Scientist: The target is a pyridoxamine 5'-phosphate oxidase N-terminal domain-containing protein from Campylobacterota, possibly just one domain of it: MKTLTELLAGFQSVVLGTLGSNGYPFSSYAPFYYDGEEVYIFISNLATHAKNIQSTPRASTLFVEDESKSENIFARKRISLQCDVTSVSREDERFNTIMENFKDKFDAPIVTMLMGMKDFNLYALKPIYGEATFGFGEAYHIGGEKMNTLVIRRGDKGHK

The starting design is a 73-residue minibinder: MSKKEVIEEALELIEKLLKENKKKIKNEEDAIKYGEKGLEILEKILYEYNVDDVDLYEPAWKIMKKVREIKSE

Predicted structure:
């Protein structure tokens, strides 16, 4: 229960931050699958966020609790990751395994239909930094060897 | 033609083709097959009109929804 796997199980889509060719951040979202190490998205080459990733292979992710479910809008529960992005070729052994998990998570016929589109590519987002917040005073970094566990965020020797 | 108009026209053409093949759409395998055919048509039209920056999830969902409606007759 201190792992990203358990925390991300409650989400179907993720808010993405990507870098536009103009150097400005671009916000979007995508359905995703998380295998315990990487966040996977399966997106069309025609979409702006795919072009951004191809040009600058880095992305942020934000998993944030719905506003309607938040007890305190100033402290919505959330997880932010900064990720390196790589493409997963259709010839890669992992491609079919990952897409089977997409079918298990989502509407399998729709996922199967999208897999027939040459425009759709699979990307792996590997966290290199992350923060999580679960309300008052519960702040964490994402750590561990696989960058998939919550580590209590130590304050500086600070103000008491 | 605007991006929205191109996509809307494509979806209308696709719906017509799906209805013309109504008798061939009997099960989920058929639904996927004809959904894929519809998406291929959409892709060709988007290419022909040089349409870019399109989120294809919503069109794909609409096509599959229509195919499923036709399947259930």
């Amino acid at each position: 229960m201190k792992t990203l796997t358990e925390l991300l199980a409650g989400f179907q889509s993720v808010v993405l931050g990507t870098l536009g060719s103009n150097g400005y951040p671009f916000s979007s979202y995508a359905p995703f699958y998380y295998d315990g190490e990487e966040v996977y998205i399966f997106i069309s080459n025609l979409a702006t966020h795919a072009k951004n990733i191809q040009s600058t292979p880095r992305a942020s992710t934000l998993f944030v609790e719905d506003e309607s479910k938040s007890e305190n809008i100033f402290a919505r529960k959330r997880i932010s990751l900064q990720c390196d992005v790589t493409s997963v070729s259709r010839e890669d052994e992992r491609f079919n395994t990952i897409m089977e998990n997409f079918k298990d998570k989502f509407d399998a016929p729709i996922v199967t239909m999208l897999m027939g589109m040459k425009d759709f590519n699979l990307y792996a987002l590997k966290p290199i930094y992350g923060e999580a917040t679960f309300g008052f005073g519960e702040a964490y970094h994402i750590g561990g060897e696989k960058m998939n566990t919550l580590v209590i965020r130590r304050g500086d020797k600070g103000h008491k | 033609m605007s991006k929205k108009e191109v996509i809307e026209e494509a979806l209308e053409l696709i719906e017509k083709l799906l209805k013309e093949n109504k008798k061939k759409i009997k099960n989920e395998e058929d639904a996927i097959k004809y959904g894929e055919k519809g998406l291929e048509i959409l892709e060709k039209i988007l290419y022909e009109y040089n349409v870019d920056d399109v989120d294809l999830y919503e069109p794909a969902w609409k096509i599959m929804k229509k195919v499923r409606e036709i399947k259930s007759e």

Where do they meet?

Colleague: The binder's second and third helices lie against a largely hydrophobic target surface that includes Pro31, Pro109, Ile110, Met113, Leu114, Met117 and Phe120. The loop between those helices runs along target Leu46. The target also presents charges at Lys51, Asp107 and Asp119. All the structures are predicted, and every binding outcome is computed from them rather than measured.

Scientist: Each round changes the best binder so far, the template. Briefly, what do glutamate 28 to leucine and valine 51 to serine do to binding?

Colleague: They impair predicted binding severely. Binder Glu28 rests against target Pro109, while Val51, in the binder's loop, has no steady partner. The variant cannot be placed reliably on the target, so the contacts don't reveal which swap is responsible.

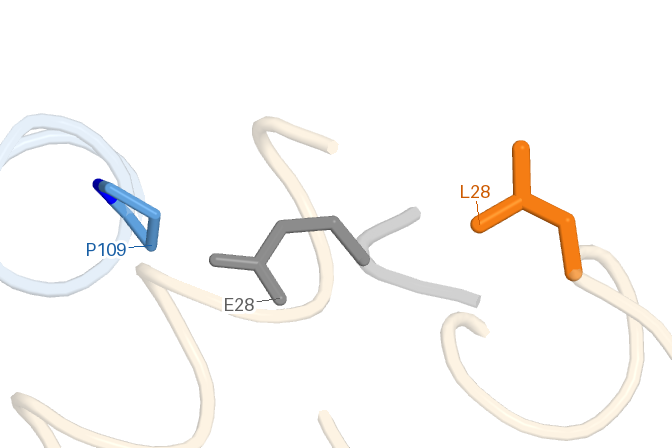
Glutamate 28 to leucine near target Pro109, overlaid on the template's pose, with the old side chain gray, the new one orange and target residues blue. Dashes in these pictures mark polar contacts in a single prediction; some don't hold up in repeat predictions, and the text doesn't count them.

Scientist: Is it true that glutamate 28 to leucine with methionine 64 to phenylalanine would leave binding unaffected?

Colleague: No, predicted binding drops sharply, again without a dependable pose. Met64, on the binder's third helix, fits against target Pro109, Ile110 and Met113. A rigid ring may not fit where flexible methionine does, but binder Leu28 is common to both failures and could be responsible instead.

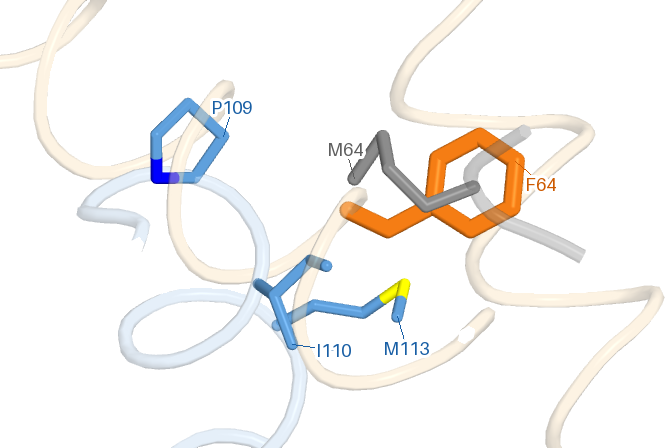
Methionine 64 to phenylalanine, overlaid on the template's pose, with target Pro109, Ile110 and Met113.

Scientist: What happens with leucine 56 to proline and arginine 68 to lysine?

Colleague: Binding is expected to go far down, and the pose becomes uncertain. Binder Leu56 nestles against target Ser44, Leu46 and Phe120, while binder Arg68 forms a salt bridge with target Asp107 and touches Pro109. Proline may distort the loop, and lysine keeps the charge but has less reach. Either could matter.

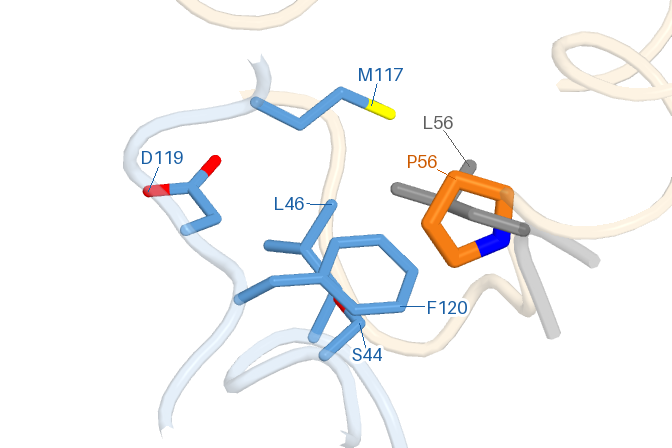
Leucine 56 to proline, with target Ser44, Leu46 and Phe120.

Scientist: And the effect of glutamate 36 to glutamine with leucine 46 to tyrosine?

Colleague: Essentially none is predicted, so the starting design remains the template. On the binder's second helix, position 36 shifts from target Met113 to Gly116, and the new tyrosine leans on target Leu46, which the old leucine only grazed. Binder Val54 and Ala60 gain contacts while Leu56 loses some, so the changes may cancel.

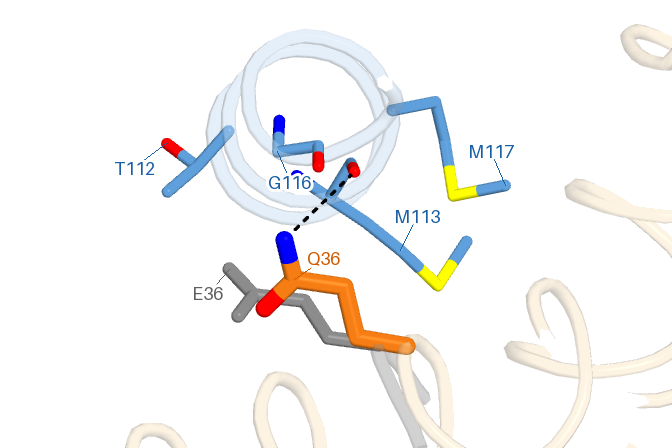
Glutamate 36 to glutamine, with target Met113 and Gly116.

Scientist: Would tryptophan 61 to glutamate and lysine 66 to isoleucine leave binding unaffected?

Colleague: No, predicted binding rises, and both swaps enter the template. The contacts don't explain the gain. On the binder's third helix, position 61 touches target Ile110 before and after, and position 66 has no steady target contact in either form.

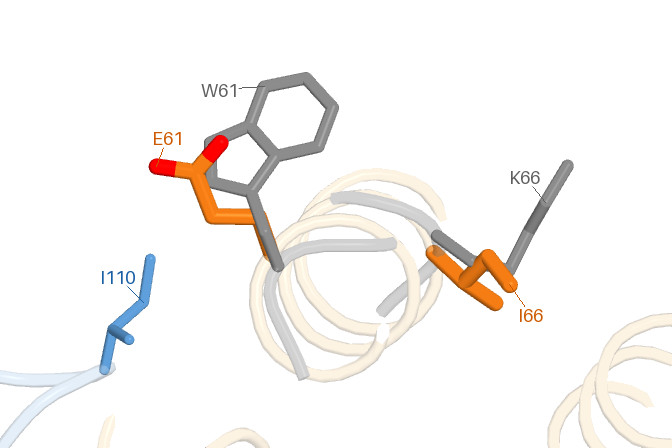
Tryptophan 61 to glutamate and lysine 66 to isoleucine, with target Ile110.

Scientist: What happens in the variant with glutamate 36 to isoleucine and glutamate 43 to lysine?

Colleague: Modelled binding goes up, and both swaps are carried forward. Binder Glu43 puts a negative charge close to target Asp119. Lysine turns that into a salt bridge while still lying against target Met117. Binder Ile36 keeps the contact with target Met113 and offers it a more hydrophobic partner. Both changes make chemical sense, but they arrive together, so neither gets sole credit.

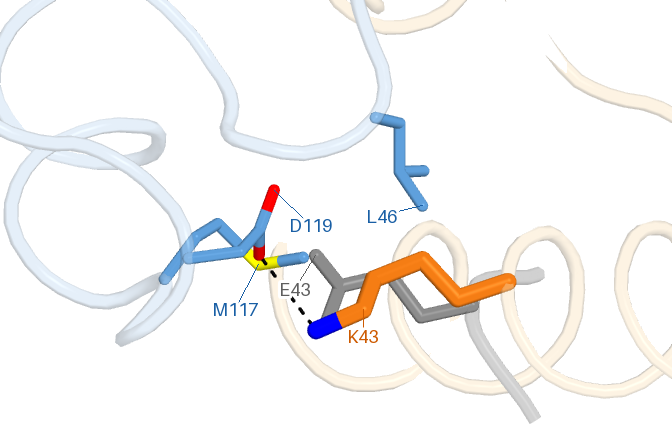
Glutamate 43 to lysine, with target Leu46, Met117 and Asp119.

Scientist: Briefly, tyrosine 47 to lysine plus tyrosine 57 to asparagine?

Colleague: They greatly impair predicted binding, leaving no reliable pose. Binder Tyr57 sets its ring against target Pro31, Leu114 and Phe120 and hydrogen-bonds to the backbone of target Phe42. Asparagine is probably too short to do both. Binder Tyr47 has no steady target contact, though replacing it could affect the fold.

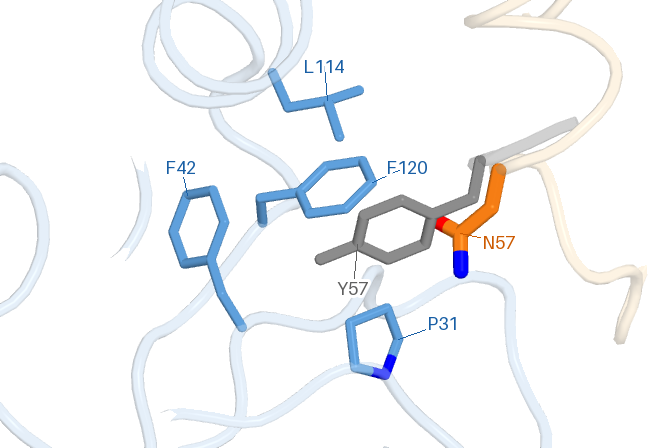
Tyrosine 57 to asparagine, overlaid on the template's pose, with target Pro31, Phe42, Leu114 and Phe120.

Scientist: Is binding unaffected by lysine 43 to isoleucine and aspartate 53 to glycine?

Colleague: No, it is predicted to fall steeply, and the binder's placement is unclear. Isoleucine cannot keep the salt bridge to target Asp119. In this template, binder Asp53 pairs its backbone with that of target Leu46 and hydrogen-bonds to target Thr48. Glycine removes the side chain and may loosen the loop, so two polar attachments are at risk together.

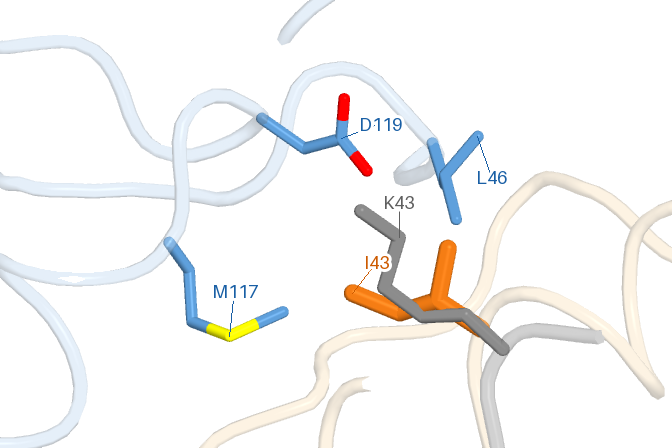
Lysine 43 to isoleucine, with target Leu46, Met117 and Asp119.

Scientist: What happens with lysine 23 to glycine and glutamate 40 to lysine?

Colleague: Predicted binding stays put, and so does the template. Position 23, on the binder's first helix, has no steady target contact either way. Binder position 40 lies against target Met117 with either charge, which suggests that the contact uses the side chain's carbon stem.

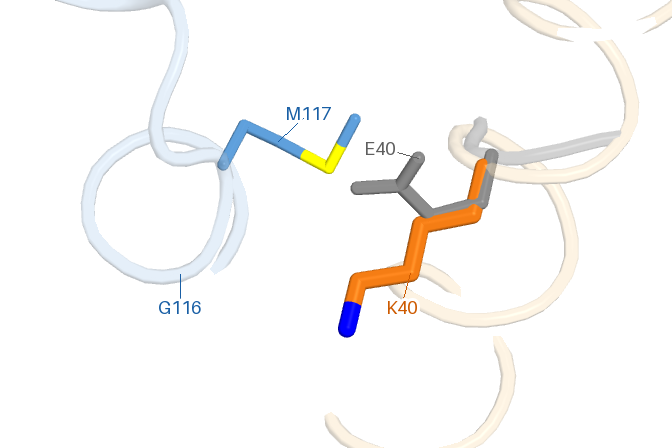
Glutamate 40 to lysine, with target Gly116 and Met117.

Scientist: What do isoleucine 36 to glutamate and tyrosine 57 to serine do to binding?

Colleague: They impair it heavily in the prediction. Binder Ser57 only brushes target Leu114 and Phe120, losing the Pro31 contact and the hydrogen bond to Phe42. Binder Ala60 also parts from target Leu114. Binder Glu36 still reaches target Met113, so the contacts point toward the missing tyrosine, although the reversion may contribute.

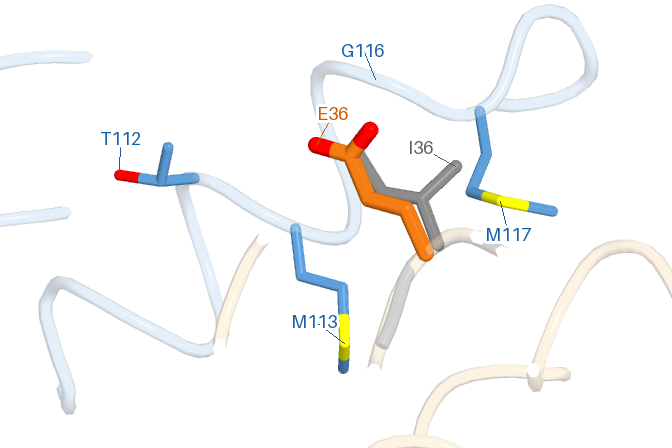
Isoleucine 36 to glutamate, with target Thr112, Met113, Gly116 and Met117.

Scientist: Would leucine 39 to tyrosine and lysine 43 to arginine leave binding as it is?

Colleague: No, computed binding drops, though less drastically. Binder Leu39 lies on target Met113 and Met117. Tyrosine gives up Met113, reaches target Phe120 and hydrogen-bonds to Asp119, with which binder Arg43 keeps the salt bridge. Meanwhile, binder Asp53 trades its hydrogen bonds to target Thr48 for a salt bridge with Lys51. The new contacts apparently don't repay those they displace.

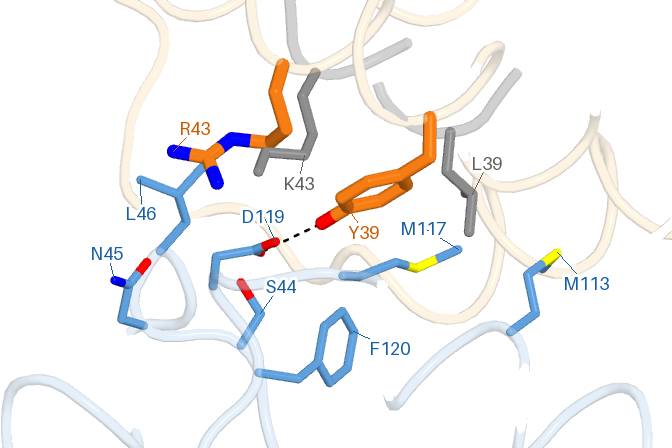
Leucine 39 to tyrosine and lysine 43 to arginine, with target Leu46, Met113, Met117, Asp119 and Phe120.

Scientist: What happens with tyrosine 57 to valine and arginine 68 to asparagine?

Colleague: Binding is expected to go far down. Of the tyrosine's target partners, valine keeps only a faint touch on Leu114, so a small hydrophobic group seems a poor substitute. Binder Asn68 also loses the salt bridge to target Asp107, and the two costs can't be separated.

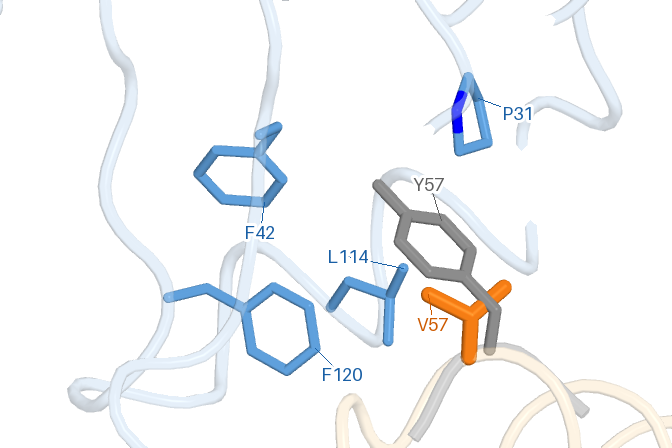
Tyrosine 57 to valine, with target Pro31, Phe42, Leu114 and Phe120.

Scientist: Briefly, glycine 35 to tryptophan with isoleucine 36 to asparagine?

Colleague: They badly impair predicted binding, and no convincing pose emerges. Binder Gly35 skims target Met113, and Ile36 rests on it. There may be no room for tryptophan where the helices come so close, while asparagine is polar and less favorable in a helix.

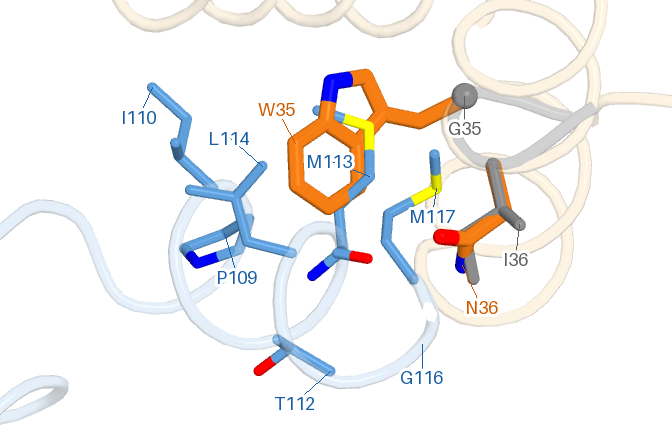
Glycine 35 to tryptophan and isoleucine 36 to asparagine, overlaid on the template's pose, with target Met113 and its neighbors.

Scientist: Is it true that tyrosine 57 to phenylalanine and methionine 64 to isoleucine would leave binding unaffected?

Colleague: No, predicted binding drops a long way. Phenylalanine keeps the ring contacts but lacks the hydroxyl, and the hydrogen bond to target Phe42 disappears. Binder Ile64 holds target Ile110 and Met113 but loses Pro109. Both swaps look conservative, yet each removes something specific, and either could account for the drop.

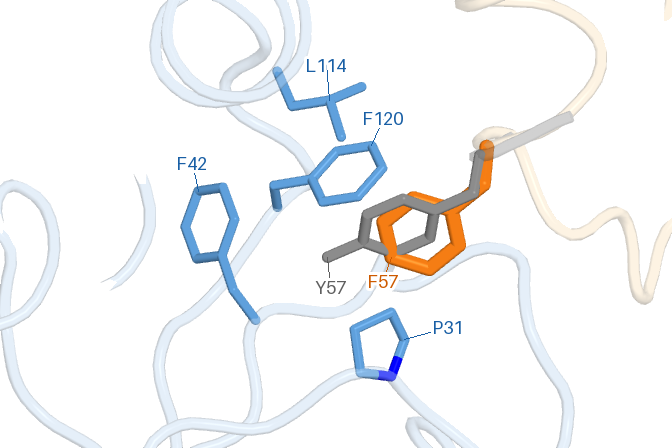
Tyrosine 57 to phenylalanine, with target Pro31, Phe42, Leu114 and Phe120.

Scientist: What happens with valine 54 to methionine and methionine 64 to isoleucine?

Colleague: Modelled binding goes down sharply. Binder Met54 reaches target Tyr29 and Pro31, but the loop loses its backbone pairing with target Leu46 and its hydrogen bonds to Thr48. Here binder Ile64 keeps all of methionine's partners, so the loop is the visible suspect, though isoleucine's branched shape may also carry a cost.

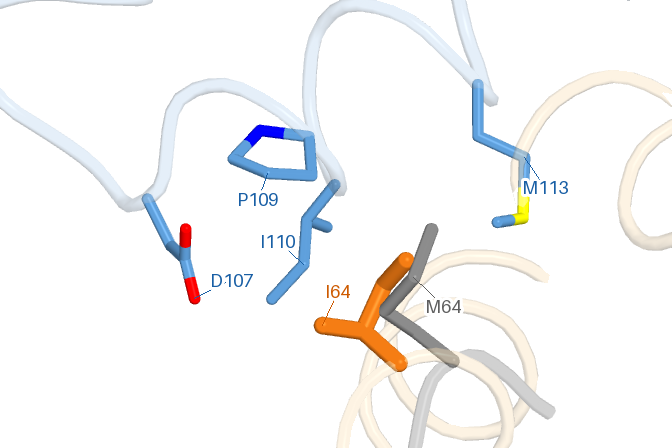
Methionine 64 to isoleucine, with target Pro109, Ile110 and Met113.

Scientist: And the effect of lysine 43 to glutamate with methionine 64 to isoleucine?

Colleague: A large predicted loss. Binder Glu43 again puts like charges together at target Asp119, and binder Ile64 loses target Pro109. Every variant with that isoleucine fares poorly, which casts suspicion on it, but it always comes with another plausible cause.

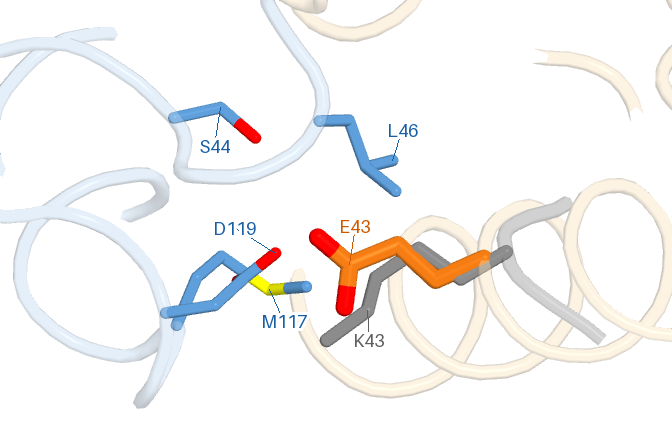
Lysine 43 to glutamate, with target Leu46, Met117 and Asp119.

Scientist: Would isoleucine 36 to phenylalanine and aspartate 52 to glutamate leave binding unaffected?

Colleague: Yes, essentially unaffected in the prediction, and the template stays. Binder position 36 moves from target Met113 to Gly116 and Met117. Binder Glu52 loses the aspartate's salt bridge to target Lys51 and only grazes target Leu46. That bridge may be dispensable, unless the phenylalanine compensates.

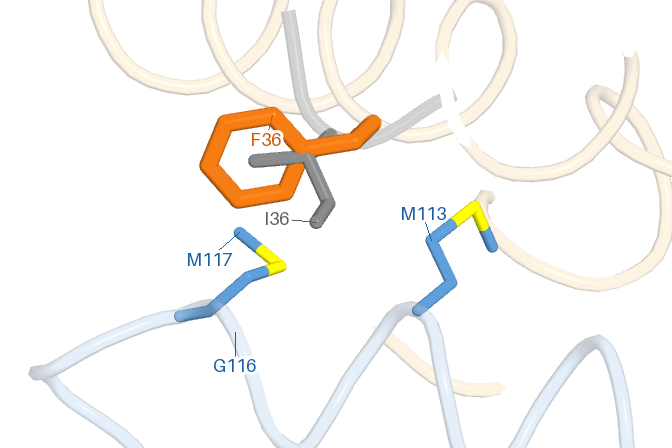
Isoleucine 36 to phenylalanine, with target Met113, Gly116 and Met117.

Scientist: Which design comes out best overall?

Colleague: The one carrying tryptophan 61 to glutamate, lysine 66 to isoleucine, glutamate 36 to isoleucine and glutamate 43 to lysine. It is predicted to bind far better than the start, with a confidently modelled interface. Its sequence is: MSKKEVIEEALELIEKLLKENKKKIKNEEDAIKYGIKGLEILKKILYEYNVDDVDLYEPAEKIMKIVREIKSE

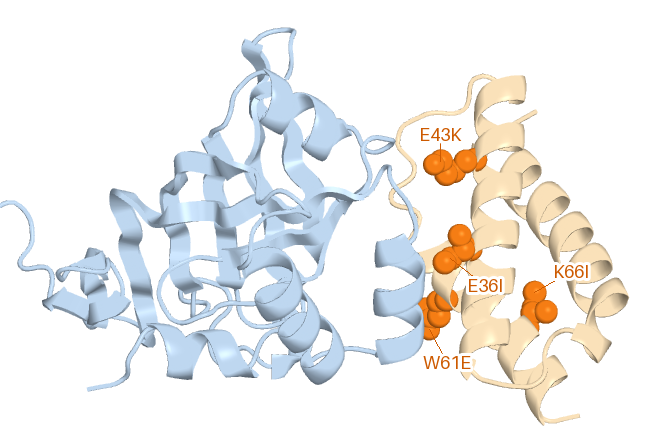
The final complex, with the target pale blue, the binder pale orange and the side chains that differ from the start as orange spheres.

Scientist: So what does this target want from a binder?

Colleague: The predictions favor close hydrophobic packing with well-placed polar contacts. Tyrosine at binder position 57 supplies both, with a ring for target Pro31, Leu114 and Phe120 and a hydroxyl for the Phe42 backbone. Binder Ile32, Ile36, Leu39 and Met64 cover the target stretch from Pro109 to Met117.

Around that patch, they favor complementary charges, with binder Lys43 facing target Asp119 and binder Arg68 facing target Asp107. They also favor a loop in which binder Asp53 and Val54 pair with the backbone of target Leu46 while binder Leu56 packs alongside. Binder Glu61 and Ile66 help as a pair for unclear reasons, and positions 23, 36, 40 and 52 tolerate some variety.

Since the swaps all come in pairs, the cautions are inferences. On the binder, the predictions argue against replacing Tyr57 or Met64, adding bulk at 35 or 39, putting leucine at 28, disturbing the loop at 53, 54 or 56, and placing a negative charge at 43 beside target Asp119.